The target is a bacterial toxin of the BrnT family: MRLRYLDWDETIVKHIARHNITPNEVEEAFEGKHLVYKSRDGRYTLLGRSSAGRYLMIAFVVKVGIVHVITSRDMNRAEKKRYQ

The starting binder is a nanobody, numbered sequentially along its chain: QVQLVESGGGSVQAGGSLRLSCAASGSNLSIEYIGWFRQAPGKEREGVAALRRDEDKTYYADSVKGRFTVSLDNAKNTVYLQMNSLKPEDTALYYCAAIQYVPVEGDDYVLHMYWGQGTQVTVSA

All structures and effects on binding described here are computed predictions, with no measurements behind them.

The first mutant, S30Y+D54E, is predicted to weaken binding. In the parent, CDR1 Ser30 has no stable contact and CDR2 Asp54 only grazes the target's Tyr44. The mutant cannot be placed reliably on the target, and such sparse original contacts do not explain why.

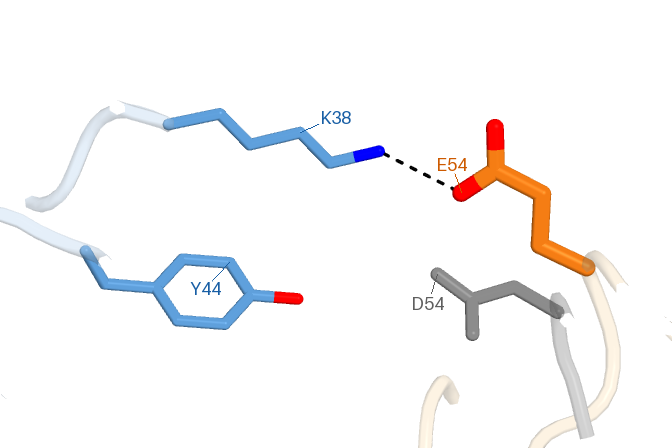
D54E near target Lys38 and Tyr44, with the old side chain in gray, the new one in orange and target residues in blue. Here and below, any dashes link polar atoms that lie close in one sampled model; only those that persist from model to model count as bonds in the text.

Y33W+A50Y+R52I+V110S sharply weakens predicted binding and leaves the binding mode uncertain. In the parent, CDR1 Tyr33, CDR2 Ala50 and CDR3 Val110 rest against target Val62, Val64 and His34, respectively. CDR2 Arg52 hydrogen-bonds to target Tyr44, although it lies near the like-charged target Lys38. Added bulk at 33 and 50 may crowd the two valines, while isoleucine cannot replace the hydrogen bond.

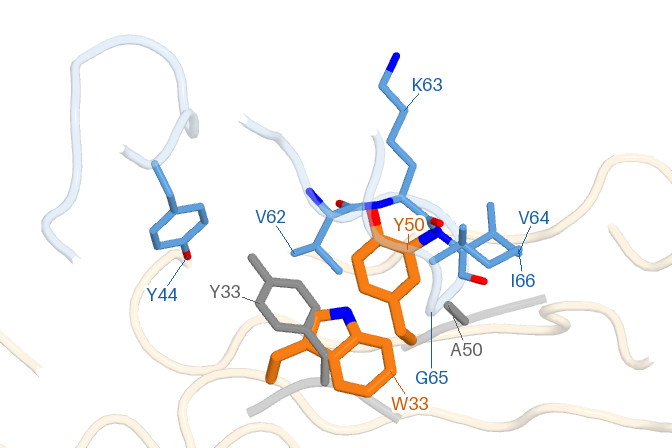
Y33W and A50Y beside target Tyr44 and the stretch from Val62 to Ile66.

With Y33R+R52K+L111M, predicted binding is essentially unchanged, and the parent stays. Arg33 still lies against target Val62, but Lys52 loses the hydrogen bond to target Tyr44. In CDR3, Met111 retains leucine's packing on target Phe30 and Phe60 and its backbone hydrogen bond to His34, while giving up packing on His34 and Val36. The binder's Val110 also leaves target His34, so these peripheral contacts appear dispensable.

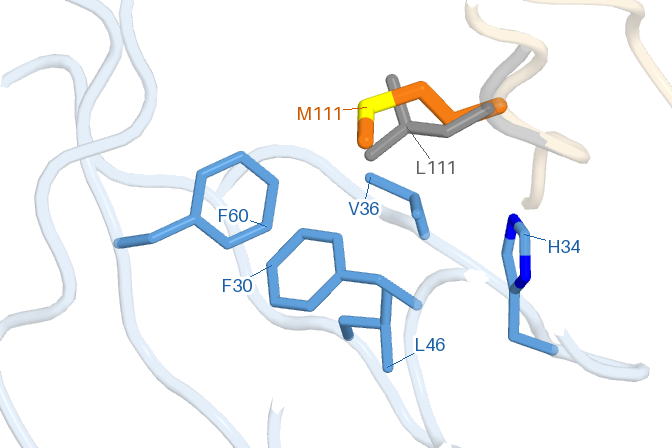
L111M among target Phe30, His34, Val36, Leu46 and Phe60.

E32D+L111I is predicted to strengthen binding and becomes the parent. Ile111 keeps all of leucine's contacts with target Phe30, His34, Val36 and Phe60. The shorter Asp32 in CDR1 loses glutamate's hydrogen bond to target Tyr44, and framework Arg45 stops packing against target Arg4. The contacts do not account for the gain, though branched isoleucine may fit this largely hydrophobic patch better.

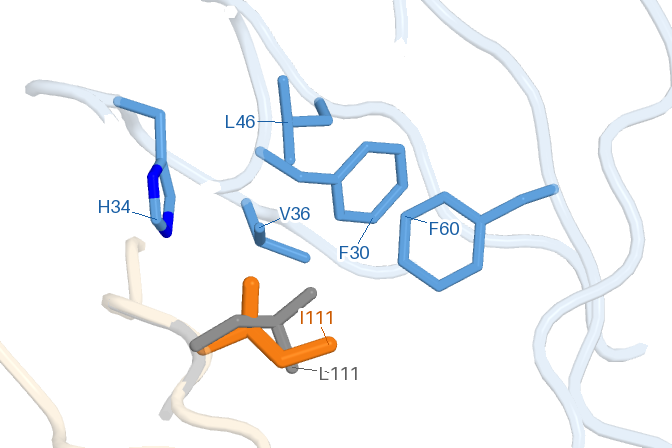
L111I with target Phe30, His34, Val36, Leu46 and Phe60.

Y33L+A50L is expected to weaken binding greatly, and no dependable complex emerges. The parent's Tyr33 packs along target Val62, Val64 and Gly65 and hydrogen-bonds to the backbone of the latter two. Leucine cannot form those side-chain bonds, and a second leucine may be too large for the space Ala50 occupies beside target Val64.

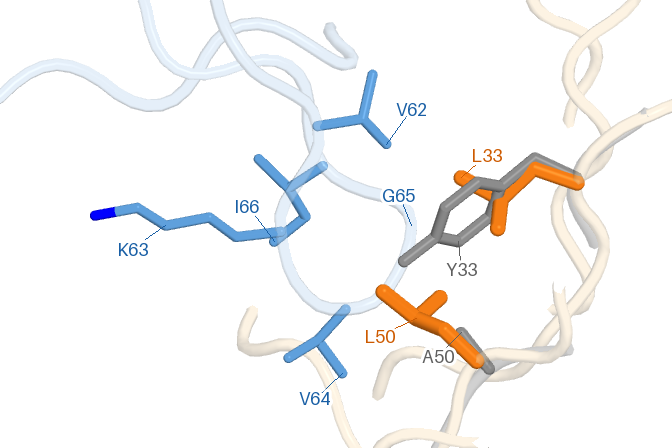
Y33L and A50L laid onto the parent's pose, beside target Val62 to Ile66.

For Y33Q+A50G+Y59V+Y114R, the prediction is weaker binding. Gln33 keeps only the contact with target Val62. In CDR2, Gly50 hardly reaches target Val64, although Val59 still meets it as tyrosine did. CDR3 position 114 has no lasting contact in either form. The binder's Ile111 and Met113 also lose target Phe60 and Phe30, respectively, suggesting that hydrophobic packing loosens across the interface.

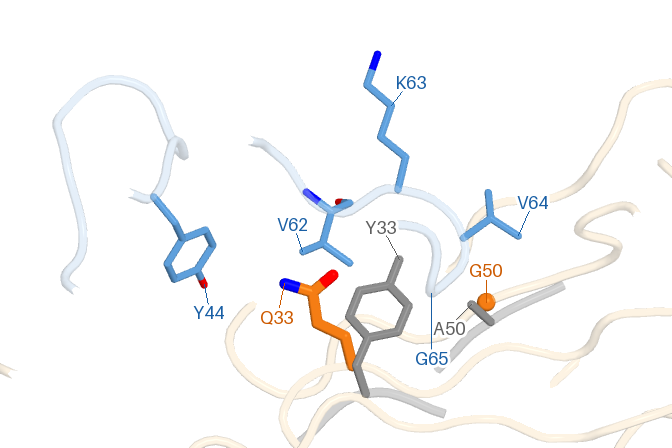
Y33Q and A50G near target Tyr44 and Val62 to Gly65.

L29S+E105R+I111M strengthens predicted binding and is carried forward. In CDR3, where Glu105 had no regular partner, Arg105 hydrogen-bonds to the backbone of target Arg82 and Gln84. Met111 keeps target Phe30, Val36, Phe60 and the backbone bond to His34, but neither it nor the binder's Val110 now packs on that histidine. CDR1 position 29 remains without stable contacts. The new arginine bonds are a plausible source of the gain, though no mutant isolates them.

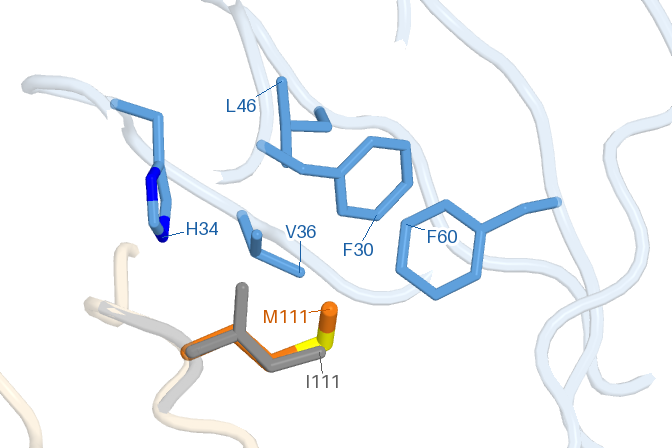
I111M surrounded by target Phe30, His34, Val36, Leu46 and Phe60.

Y33D+D107E+Y109A makes no appreciable difference to predicted binding and is not kept. Asp33 gives up tyrosine's packing and hydrogen bonds, merely brushing target Val62. In CDR3, the longer Glu107 forms a salt bridge with target Arg82, which aspartate only grazed, and this may offset the loss. Ala109 preserves the backbone-to-backbone hydrogen bond with target Val36, a bond that evidently needs no aromatic ring.

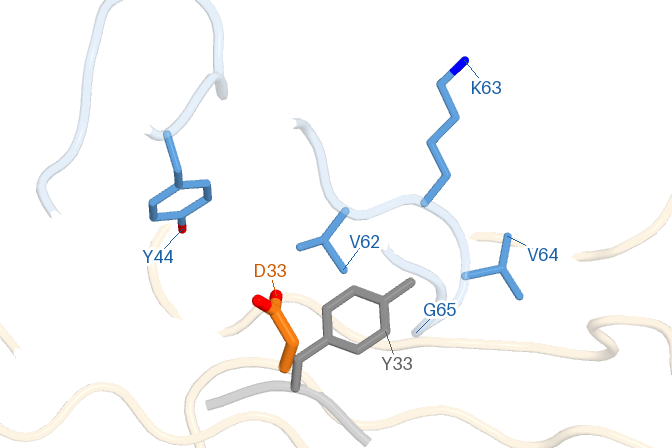
Y33D facing target Tyr44 and Val62 to Gly65.

Y101L+D107G+M111I is predicted to strengthen binding, making it the new parent. Ile111 restores packing on target His34. CDR3 Leu101 keeps tyrosine's contact with target Tyr44 but releases Val36, against which the binder's Tyr109 now packs. Gly107, like aspartate, makes only glancing contact. Elsewhere, the binder's Ile99 gains target Ile66, and its Tyr33 exchanges hydrogen bonds to the target's Val64 and Gly65 backbone for one to Tyr44. The benefit may lie in this resettling rather than in any single substitution.

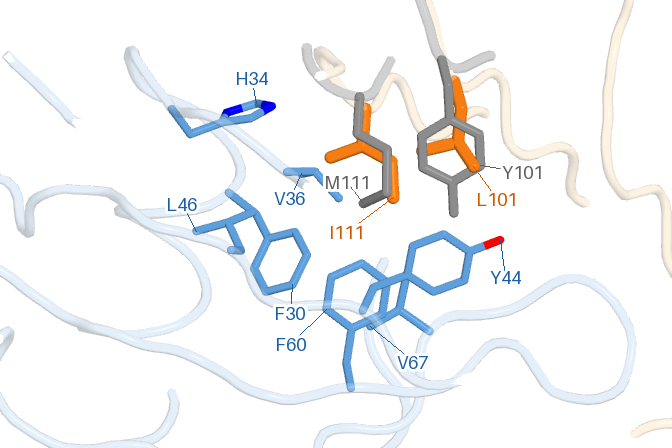
M111I and Y101L with target Phe30, His34, Val36, Tyr44, Leu46, Phe60 and Val67.

A large loss of predicted binding follows I34F+G35N+D108E+Y109T, for which no reliable pose is found. In the parent, CDR1 Ile34 and Gly35 lie at the fringe of the target loop around Gly65, where larger residues may not fit. CDR3 Asp108 packs on target Leu35 and forms a salt bridge with Arg82, while Tyr109 covers target Val36 and Lys38. Glutamate keeps the charge but changes its reach, and threonine removes the ring, so either region could be responsible.

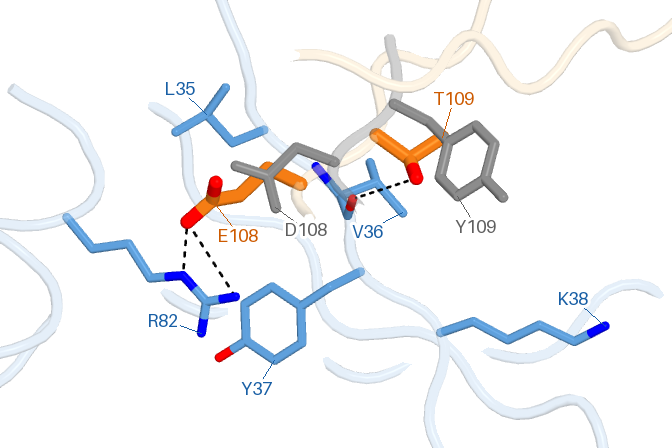
Y109T and D108E along target Leu35 to Lys38 and near Arg82.

I99T+Y109I+M113F is likewise predicted to weaken binding severely, without a trustworthy pose. In the parent's CDR3, Ile99 packs against target Val62, Gly65 and Ile66, and Met113 against target Tyr5, Leu6, Phe30 and Val67. Threonine offers less hydrophobic surface, and rigid phenylalanine may fit poorly where a flexible chain lay. Ile109 also replaces the ring that covered target Val36 and Lys38.

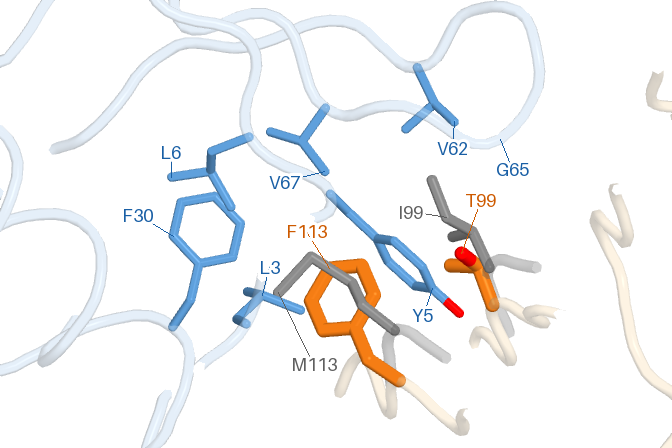
M113F and I99T with target Leu3, Tyr5, Leu6, Phe30, Val62, Gly65 and Val67.

D108P+Y109T markedly weakens predicted binding, and its placement is also uncertain. Proline cannot make Asp108's salt bridge to target Arg82, and it constrains the backbone just before the hydrogen bond from binder position 109 to target Val36. Since alanine was tolerated at 109 in an earlier parent, distortion of this segment may matter more than loss of the ring.

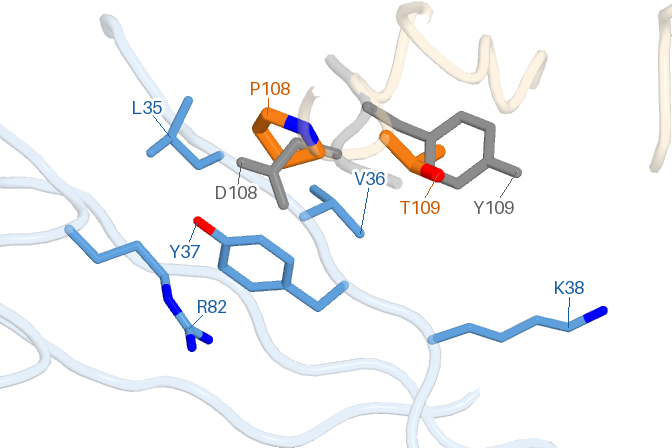
Y109T and D108P beside target Leu35 to Lys38 and Arg82.

G107N+Y109S+I111E is expected to weaken binding substantially and yields no credible complex. The parent's Gly107 only skims target Val36 and Tyr37, and serine at 109 again removes the tyrosine ring. The likeliest difficulty is Glu111, which would bring a charge against target Phe30, Val36 and Phe60, where hydrophobic leucine, isoleucine and methionine have all been accommodated.

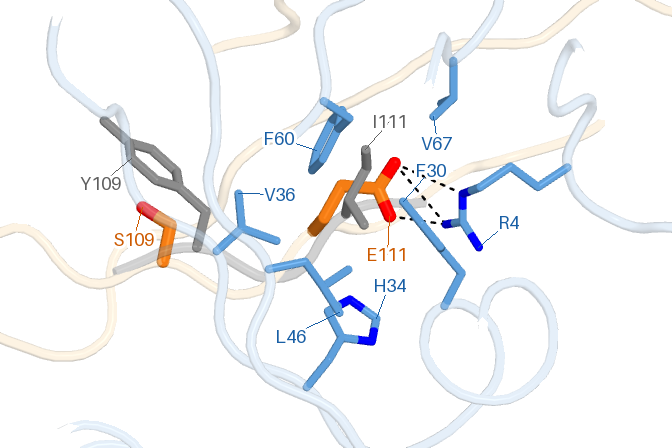
I111E and Y109S with target Arg4, Phe30, His34, Val36, Leu46, Phe60 and Val67.

A50K+G107Q is predicted to weaken binding considerably, although the contacts change little. Lys50 still meets target Val64, and Gln107 only brushes target Val36, Tyr37 and Arg82. The contacts leave the loss unexplained, but every mutant that enlarges Ala50 has fared much worse, suggesting that space there is limited. A charge beside the target's valine may add to the cost.

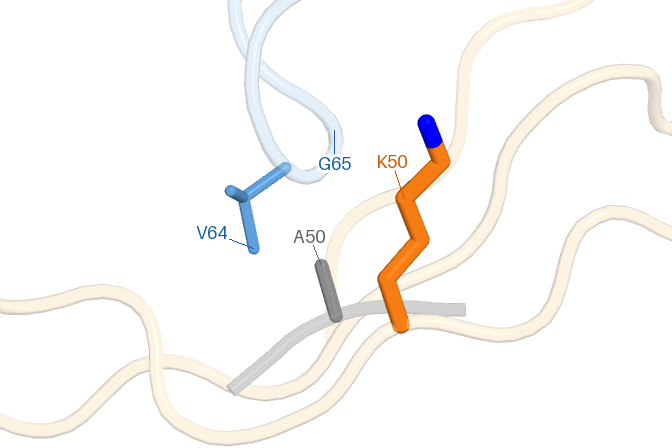
A50K next to target Val64 and Gly65.

Y33H+D54E+D56G+M113R strengthens predicted binding and replaces the parent. His33 keeps tyrosine's hydrogen bond to target Tyr44 and its contact with Val62, and adds packing on Tyr44. Glu54 reaches target Lys38 in a salt bridge that aspartate did not make, so this substitution, also present in the first mutant, is not harmful in every setting. CDR2 position 56 stays free of stable contacts.

Arg113 loses methionine's contact with target Leu6 but still packs on Tyr5, Phe30 and Val67, while its charged tip pairs with target Glu27 and Glu31. Elsewhere, the binder's Ala97 gains target Gly65, while its Ile99 and Trp115 lose target Ile66 and Arg4, respectively. Better charge matching may contribute to the gain, but the four substitutions share the credit.

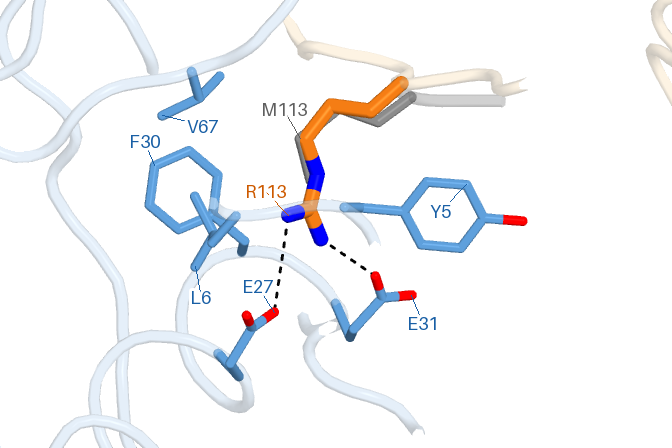
M113R among target Tyr5, Leu6, Glu27, Phe30, Glu31 and Val67.

G106P+V110T+R113M leaves predicted binding about level, so the parent is retained. CDR3 position 106 has no stable contact before or after, and Thr110 packs on target His34 as valine did. Met113 contacts target Leu6 and Val67, forfeiting Tyr5, Phe30 and both glutamate salt bridges. The binder's Arg45 also loses its salt bridge to target Asp7, while its Ile99 regains target Ile66. The bridges from position 113 therefore seem inessential, unless the other substitutions compensate.

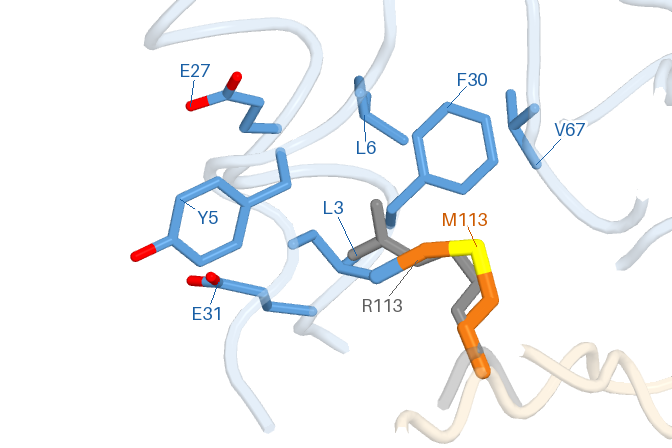
R113M with target Leu3, Tyr5, Leu6, Glu27, Phe30, Glu31 and Val67.

The best design overall carries L29S+E32D+Y33H+D54E+D56G+Y101L+E105R+D107G+L111I+M113R. It has a confidently modelled interface and is predicted to bind far more strongly than the starting nanobody: QVQLVESGGGSVQAGGSLRLSCAASGSNSSIDHIGWFRQAPGKEREGVAALRREEGKTYYADSVKGRFTVSLDNAKNTVYLQMNSLKPEDTALYYCAAIQLVPVRGGDYVIHRYWGQGTQVTVSA

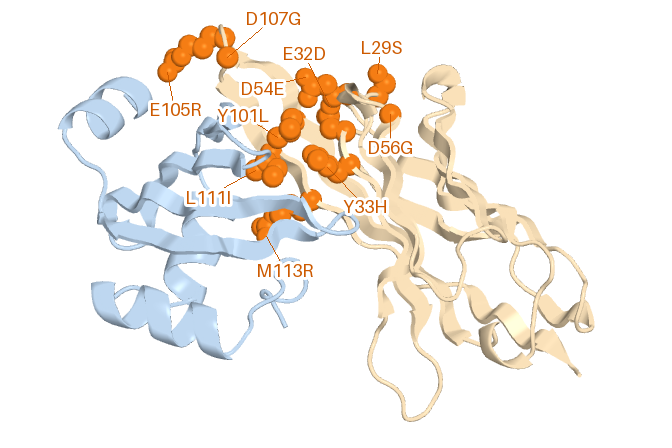
The final complex, with the target in pale blue, the binder in pale orange and side chains that differ from the start as orange spheres.

Against this target, the predictions favor a CDR3 that follows the target's His34 to Val36 segment, held by backbone hydrogen bonds from binder positions 109 and 111. Position 111 calls for an aliphatic side chain, isoleucine in the best design, against target Phe30, Val36 and Phe60. Alongside it, the binder's Asp108 pairs with target Arg82 and its Tyr109 covers target Val36 and Lys38. Position 113 suits a long, flexible residue, either arginine or methionine, that reaches target Val67.

Around target Val62 to Ile66, the predictions favor a small alanine at binder position 50, with hydrophobic support from Phe37, Tyr59 and Ile99. Position 33 is more permissive, and histidine there joins the binder's Arg52 in hydrogen-bonding to target Tyr44, against which the binder's Leu101 packs. The binder's Glu54 and Arg45 complement target Lys38 and Asp7.

The changes to avoid, judged only from combined substitutions, are enlarging Ala50, placing a charge at 111, putting proline at 108, and replacing Tyr109 with threonine, isoleucine or serine. Extra salt bridges can accompany a predicted gain, but they appear less important than preserving the hydrophobic fit and backbone pairing.